# Design review of a minibinder against a Bacillus transferase

The target is a transferase from Bacillus, possibly a single domain of the enzyme.

Target sequence: MPVHRGSFVFTIKNGEIDSFILKPEEYGLYAEEAKLNKPLSAEEQAEKITAVLAGDESADTEYERKQVIMNAALRYYLFGYCAAIEEGVQAAEKQLKEKAGLEALERWKASFTRP

Its site is mostly helical. Ala46, Ile49, Ala72 and Leu105 provide nonpolar surface, Phe79, Tyr81 and Trp108 add aromatic rings, and Glu43, Glu47, Arg75 and Arg107 supply charge.

Starting 64-residue minibinder: YSIREFRELVRRMVRGIVRRTSSPAMARWAERLGRIARRAARRGDGRLAGFKLDELADLVVINA

The two are predicted to dock like this:
């Protein structure tokens, strides 16, 4: 899901189709398209995503950081982990600020020894 | 990052998700994403590899 424009979301519940527009600006997650990094190799994407998970809040990761938050929040909501997308946004922001995602990765740079 | 380092990152993401989730379906989904990402990277399909890495990152965040 981009964060420089709104997106339609469609869900199916009990045979009924629901839809809404996901607007990143409503959650403070808007970022300009010019801040989106150009298409990246797998290696470049790995570098960017690990910085985001480590809590990087620099301008170089602004778009990707907001995109991770927005997409994670949507997944929280769609899987029923929260009642509103805003709650998912707050949870995702907390996880990045606390570097909880980095703990899940076991700090790959320092993982040369196994306990 | 090399391709080997990318594949190791993917394995660590999958492990982190699997260890933290209480959902067997989510664990199996993360494992599938990991296989796709690693196979795509090995064959030089950097766009698919990157897309699956992004999906894994979302799961890392929600399961942290």
């Amino acid at each position: 899901m981009p964060v420089h424009r709104g997106s339609f979301v469609f869900t199916i519940k009990n045979g009924e189709i629901d839809s809404f527009i996901l607007k990143p600006e409503e959650y403070g997650l808007y970022a300009e398209e010019a801040k989106l990094n150009k298409p990246l190799s797998a290696e470049e994407q790995a570098e960017k995503i690990t910085a985001v998970l480590a809590g990087d809040e620099s301008a170089d990761t602004e778009y990707e950081r907001k995109q991770v938050i927005m997409n994670a929040a949507l997944r929280y909501y769609l899987f029923g982990y929260c009642a509103a997308i805003e709650e998912g946004v707050q949870a995702a922001e907390k996880q990045l600020k606390e570097k909880a995602g980095l703990e899940a990765l076991e700090r790959w740079k320092a993982s040369f020894t196994r306990p | 990052y090399s391709i080997r380092e990318f594949r190791e990152l993917v394995r660590r993401m999958v492990r982190g998700i699997v260890r933290r989730t209480s959902s067997p379906a989510m664990a199996r989904w993360a494992e599938r994403l990991g296989r796709i990402a690693r196979r795509a990277a090995r064959r030089g399909d950097g766009r698919l590899a990157g897309f699956k890495l992004d999906e894994l990152a979302d799961l890392v965040v929600i399961n942290a």

All structures and changes in binding described here were computed, not measured. Each mutant was compared with its parent, the best design up to that point.

## The centre of helix 3

A57V enlarged binder Ala57, which rested against target Ile49. Predicted binding was weaker, and alanine stayed. The mutant could not be placed with confidence; there may be little room here for a branched side chain.

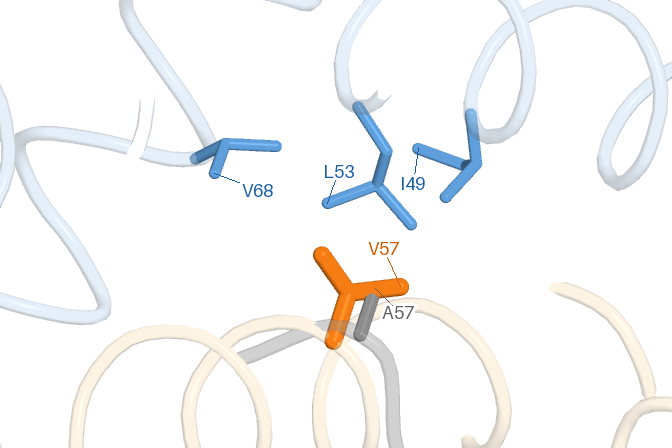
A57V beside target Ile49, Leu53 and Val68, with the old side chain in gray, the new one in orange and target residues in blue. The close-ups each come from a single predicted structure, whose polar contacts are dashed; the text follows the consensus of the predictions, so the two can differ.

D54P replaced binder Asp54, a hydrogen-bond partner of target Gln45. This mutant was predicted to bind more weakly and was set aside. No reliable pose emerged, perhaps because proline, lacking a backbone amide hydrogen, disturbed the helix.

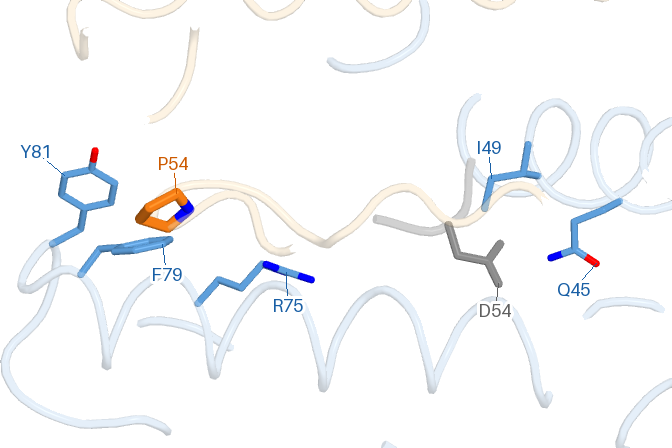
D54P laid onto the parent's pose, with target Gln45, Ile49 and Arg75 among the residues drawn.

## The two ends of helix 1

R20D reversed the charge of binder Arg20, which only grazed target Ala104. Predicted binding strengthened, and the mutant became the parent. Asp20 formed a salt bridge with target Arg107 and lay against target Trp108, hydrogen-bonding to it. Binder Arg15 and Ile17 also reached that target helix. The benefit may have come as much from removing a bulky arginine as from the new bonds.

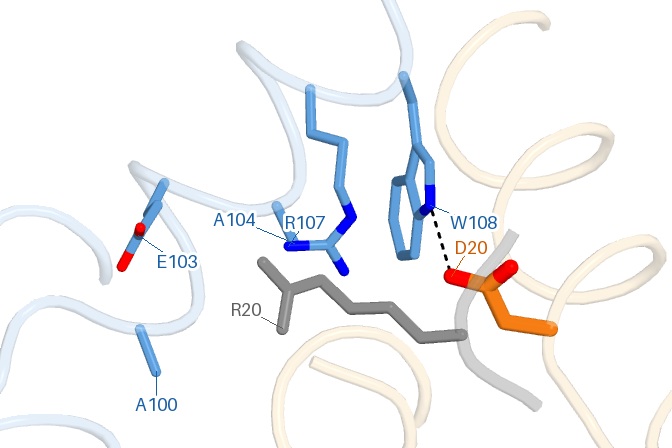
R20D with target Ala104, Arg107 and Trp108.

Y1M exchanged binder Tyr1, which touched target Glu43, Ala46 and Glu47 and hydrogen-bonded to Thr50. Computed binding was far weaker, so the parent stood. With no dependable pose, the loss of the ring and hydroxyl is only a tentative explanation, limited to this parent.

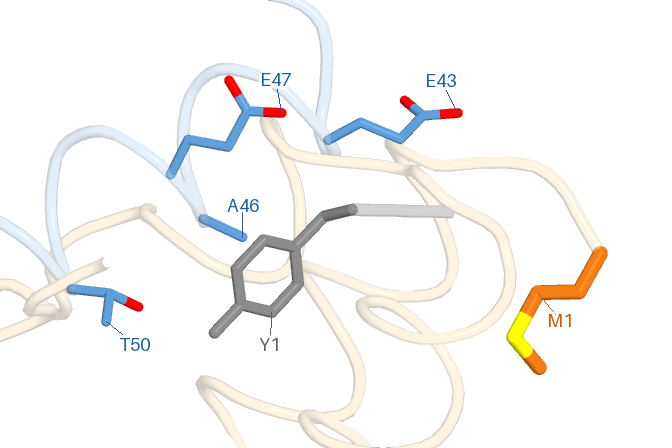
Y1M laid onto the parent's pose, near target Glu43, Ala46, Glu47 and Thr50.

## The C-terminal turns of helix 3

D58A trimmed binder Asp58, which contacted target Asn71 and Ala72 and made a salt bridge with Arg75. The mutant had stronger predicted binding and was carried forward. Ala58 sat against target Val68, Asn71 and Ala72, while binder Arg47 gained a salt bridge with target Glu33. A small, helix-favoring residue probably suited this partly nonpolar patch better than a carboxylate, which is costly to bury.

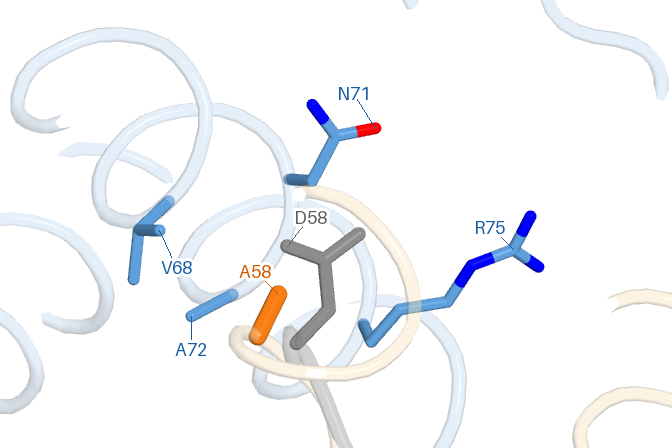
D58A with target Val68, Asn71, Ala72 and Arg75.

L59I moved the branch point of binder Leu59, which leaned on target Arg75. Modelled binding weakened, and leucine was retained. Ile59 still touched Arg75 and other contacts appeared, so the contacts do not explain the decline.

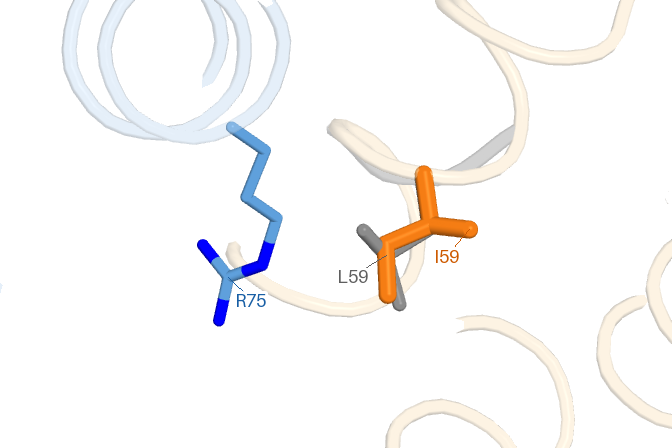
L59I beside target Arg75.

V61W put an indole at binder Val61, which touched target Gln95 and shared a backbone hydrogen bond with it. The prediction was for much weaker binding, and the edit was dropped. The complex could not be modelled confidently; tryptophan was plausibly too large.

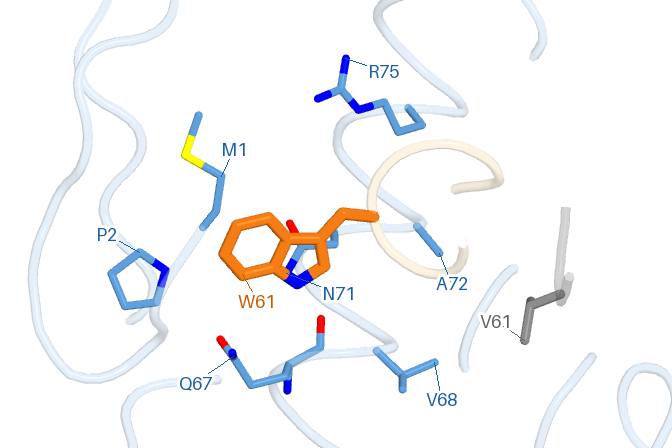
V61W laid onto the parent's pose, with target Val68, Asn71, Ala72 and Arg75 among those drawn.

## Helix 1 and the following loop

R19H altered binder Arg19, which hydrogen-bonded to target Ser111. Binding was predicted to be weaker, leaving the parent in place. His19 met target Phe112 instead, and binder Phe51 and Ala58 lost contacts. Those wider shifts may have mattered more than the missing hydrogen bond.

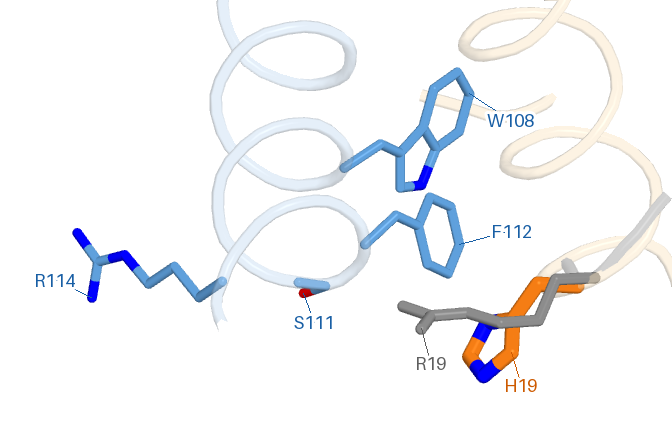
R19H with target Trp108, Ser111 and Phe112.

R12F removed the charge of binder Arg12, which lay along target Leu105, Trp108, Phe112 and the similarly charged Lys109. Weaker predicted binding meant that arginine stayed. Phe12 touched target Lys109, Phe112 and Thr113 but no longer Leu105 or Trp108, suggesting that arginine's flexible reach outweighed any repulsion.

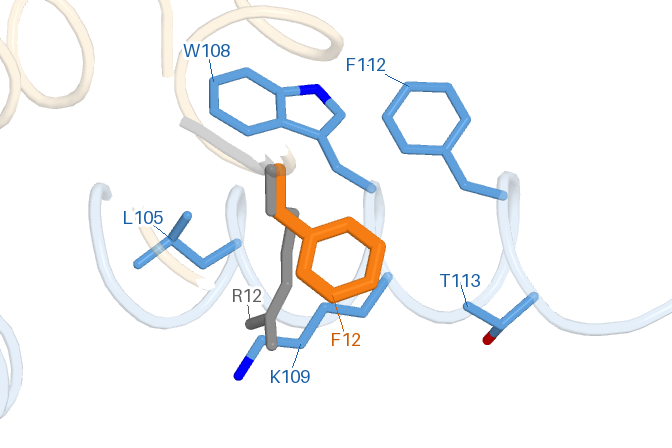
R12F with target Leu105, Trp108, Lys109, Phe112 and Thr113.

S23L changed Ser23, a binder loop residue that brushed target Phe79. Predicted binding became far weaker, and serine was kept. No trustworthy pose was obtained, but the turn between the helices may need a small or polar residue.

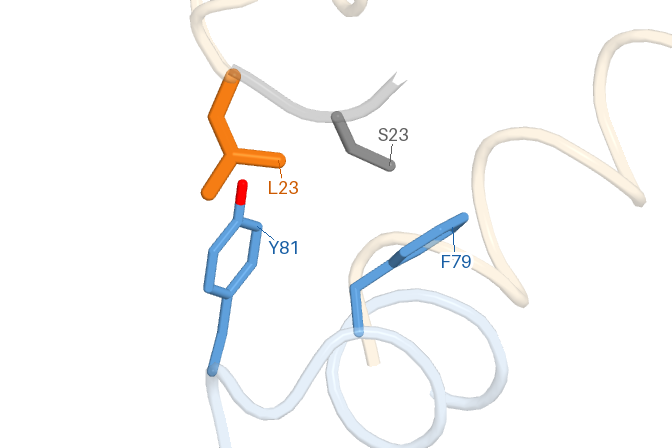
S23L laid onto the parent's pose, near target Phe79 and Tyr81.

## Helices 2 and 3

E55S shortened binder Glu55, which in this parent made only glancing contact with target Met1 and Asn71. The mutant was computed to bind much more weakly and was discarded. Ser55 only skimmed Asn71, and the bridge from binder Arg47 to target Glu33 disappeared. Glu55 paired with target Arg75 in several other models, so its charge may have mattered more than the parent's contacts implied.

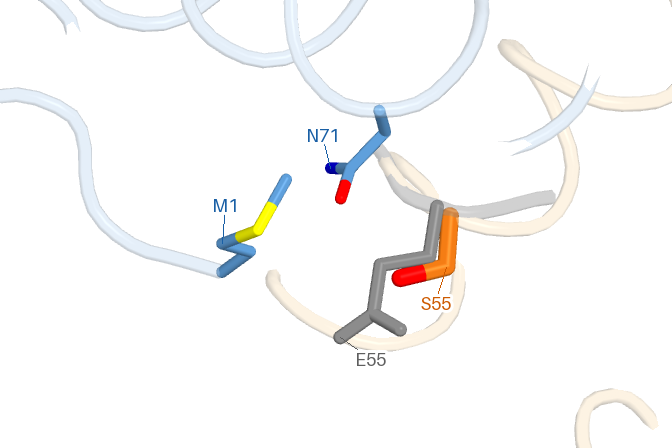
E55S with target Met1 and Asn71.

R43E reversed the charge of binder Arg43, a helix 2 residue with no consistent target contact. Predicted binding was weaker, and the edit was not kept. The new glutamate found no steady partner either. Contacts shifted around binder Tyr1 and Phe6, but the cause remained unclear.

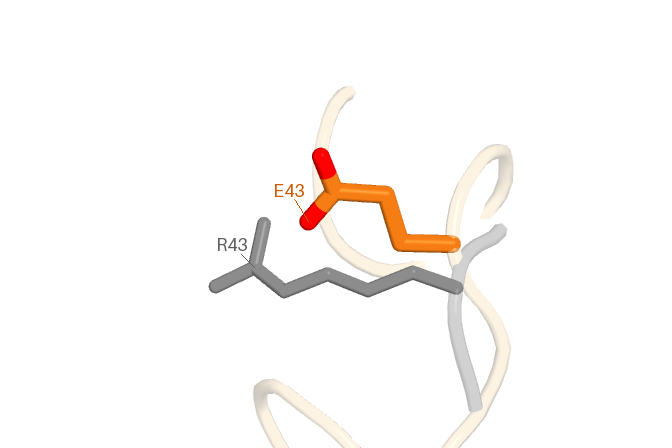
R43E with the parent laid onto the mutant's pose and no target residue near enough to draw.

W29E placed an acid at binder Trp29, which lay against target Arg75. Modelled binding was stronger, making this the new parent. Glu29 formed a salt bridge with Arg75, and binder Ala25 came against target Phe79. Glutamate likely complemented the arginine, which had lost an acidic partner through D58A.

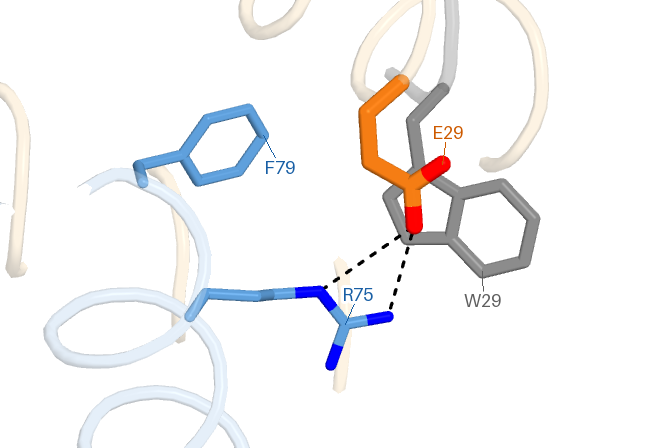
W29E with target Arg75 and Phe79.

## The N-terminus and helix 3

Y1M/D54S changed two binder residues together. Tyr1 touched target Glu43, Ala46, Glu47 and Thr50, while Asp54 by then rested on target Gln67. The pair gave stronger predicted binding, and both edits were carried forward. Binder Met1 contacted target Ala46 and Glu47, with a backbone hydrogen bond to the latter, and Ser54 stayed on Gln67. Y1M alone had fared badly in an earlier parent and D54S was never tried alone, so neither edit can take the credit.

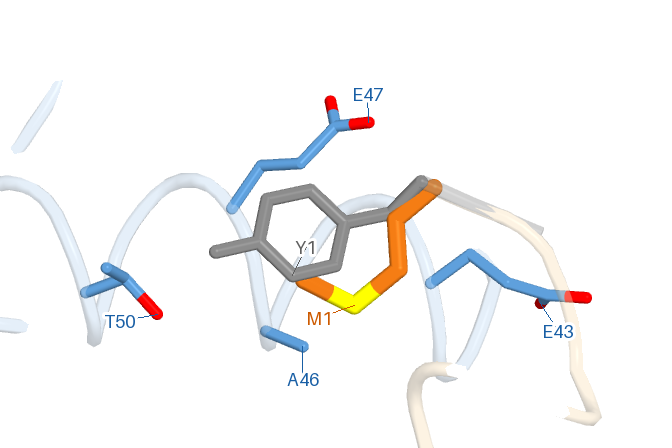
The Y1M edit of the pair, with target Glu43, Ala46, Glu47 and Thr50.

## Helix 1 opposite target Trp108

R19Y replaced binder Arg19, which hydrogen-bonded to target Ser111 and sat near the positive charge of target Arg107. Predicted binding was essentially unchanged, and the parent was retained. Tyr19 lay on target Phe112. Its larger ring may have compensated for losing arginine better than histidine's had, though the parents differed.

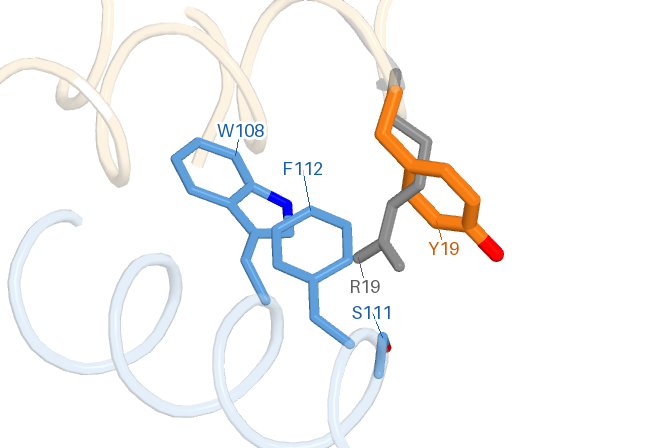
R19Y with target Trp108, Ser111 and Phe112.

D20K reversed the charge of binder Asp20, the partner of target Arg107 and Trp108. Computed binding stayed about level, so aspartate remained. Lys20 made only faint contact with Trp108. The salt bridge thus seemed dispensable in this parent, although easing like-charge contacts at binder Arg19 and Arg32 may have offset its loss.

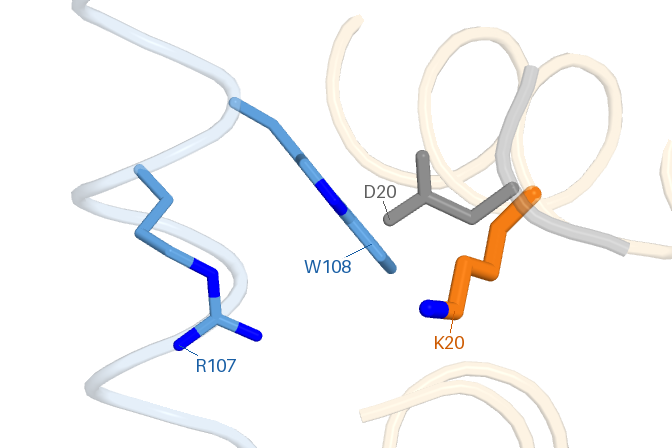
D20K with target Arg107 and Trp108.

## The whole interface

The best design carried Y1M/R20D/W29E/D54S/D58A and was predicted, in a confident pose, to bind far more strongly than the start.

Final sequence: MSIREFRELVRRMVRGIVRDTSSPAMAREAERLGRIARRAARRGDGRLAGFKLSELAALVVINA

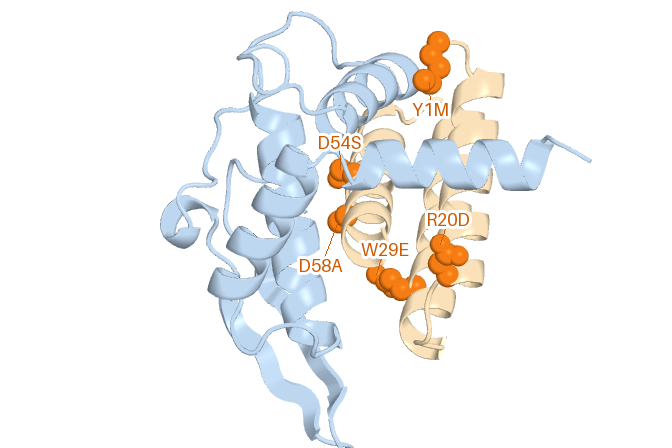
The final complex, with the target in pale blue, the binder in pale orange and side chains that differ from the start as orange spheres.

The predictions favored a binder with compact nonpolar side chains on helix 3: alanine at 57 and 58 and valine at 61, with Leu53, Val60 and Ile62 supplying further contact. Around target Arg75 they favored glutamate at binder positions 29 and 55 and leucine at 59, but alanine over an acid at 58.

On helix 1, they favored the long Arg12 across target Trp108 and Phe112. Binder position 20 accepted aspartate or lysine, and 19 accepted arginine or tyrosine. Binder Met1 and Ser54 were supported only as a pair. The computed results argued against added bulk at binder positions 23, 57 and 61, proline at 54, histidine at 19, serine at 55 and charge reversal at 43.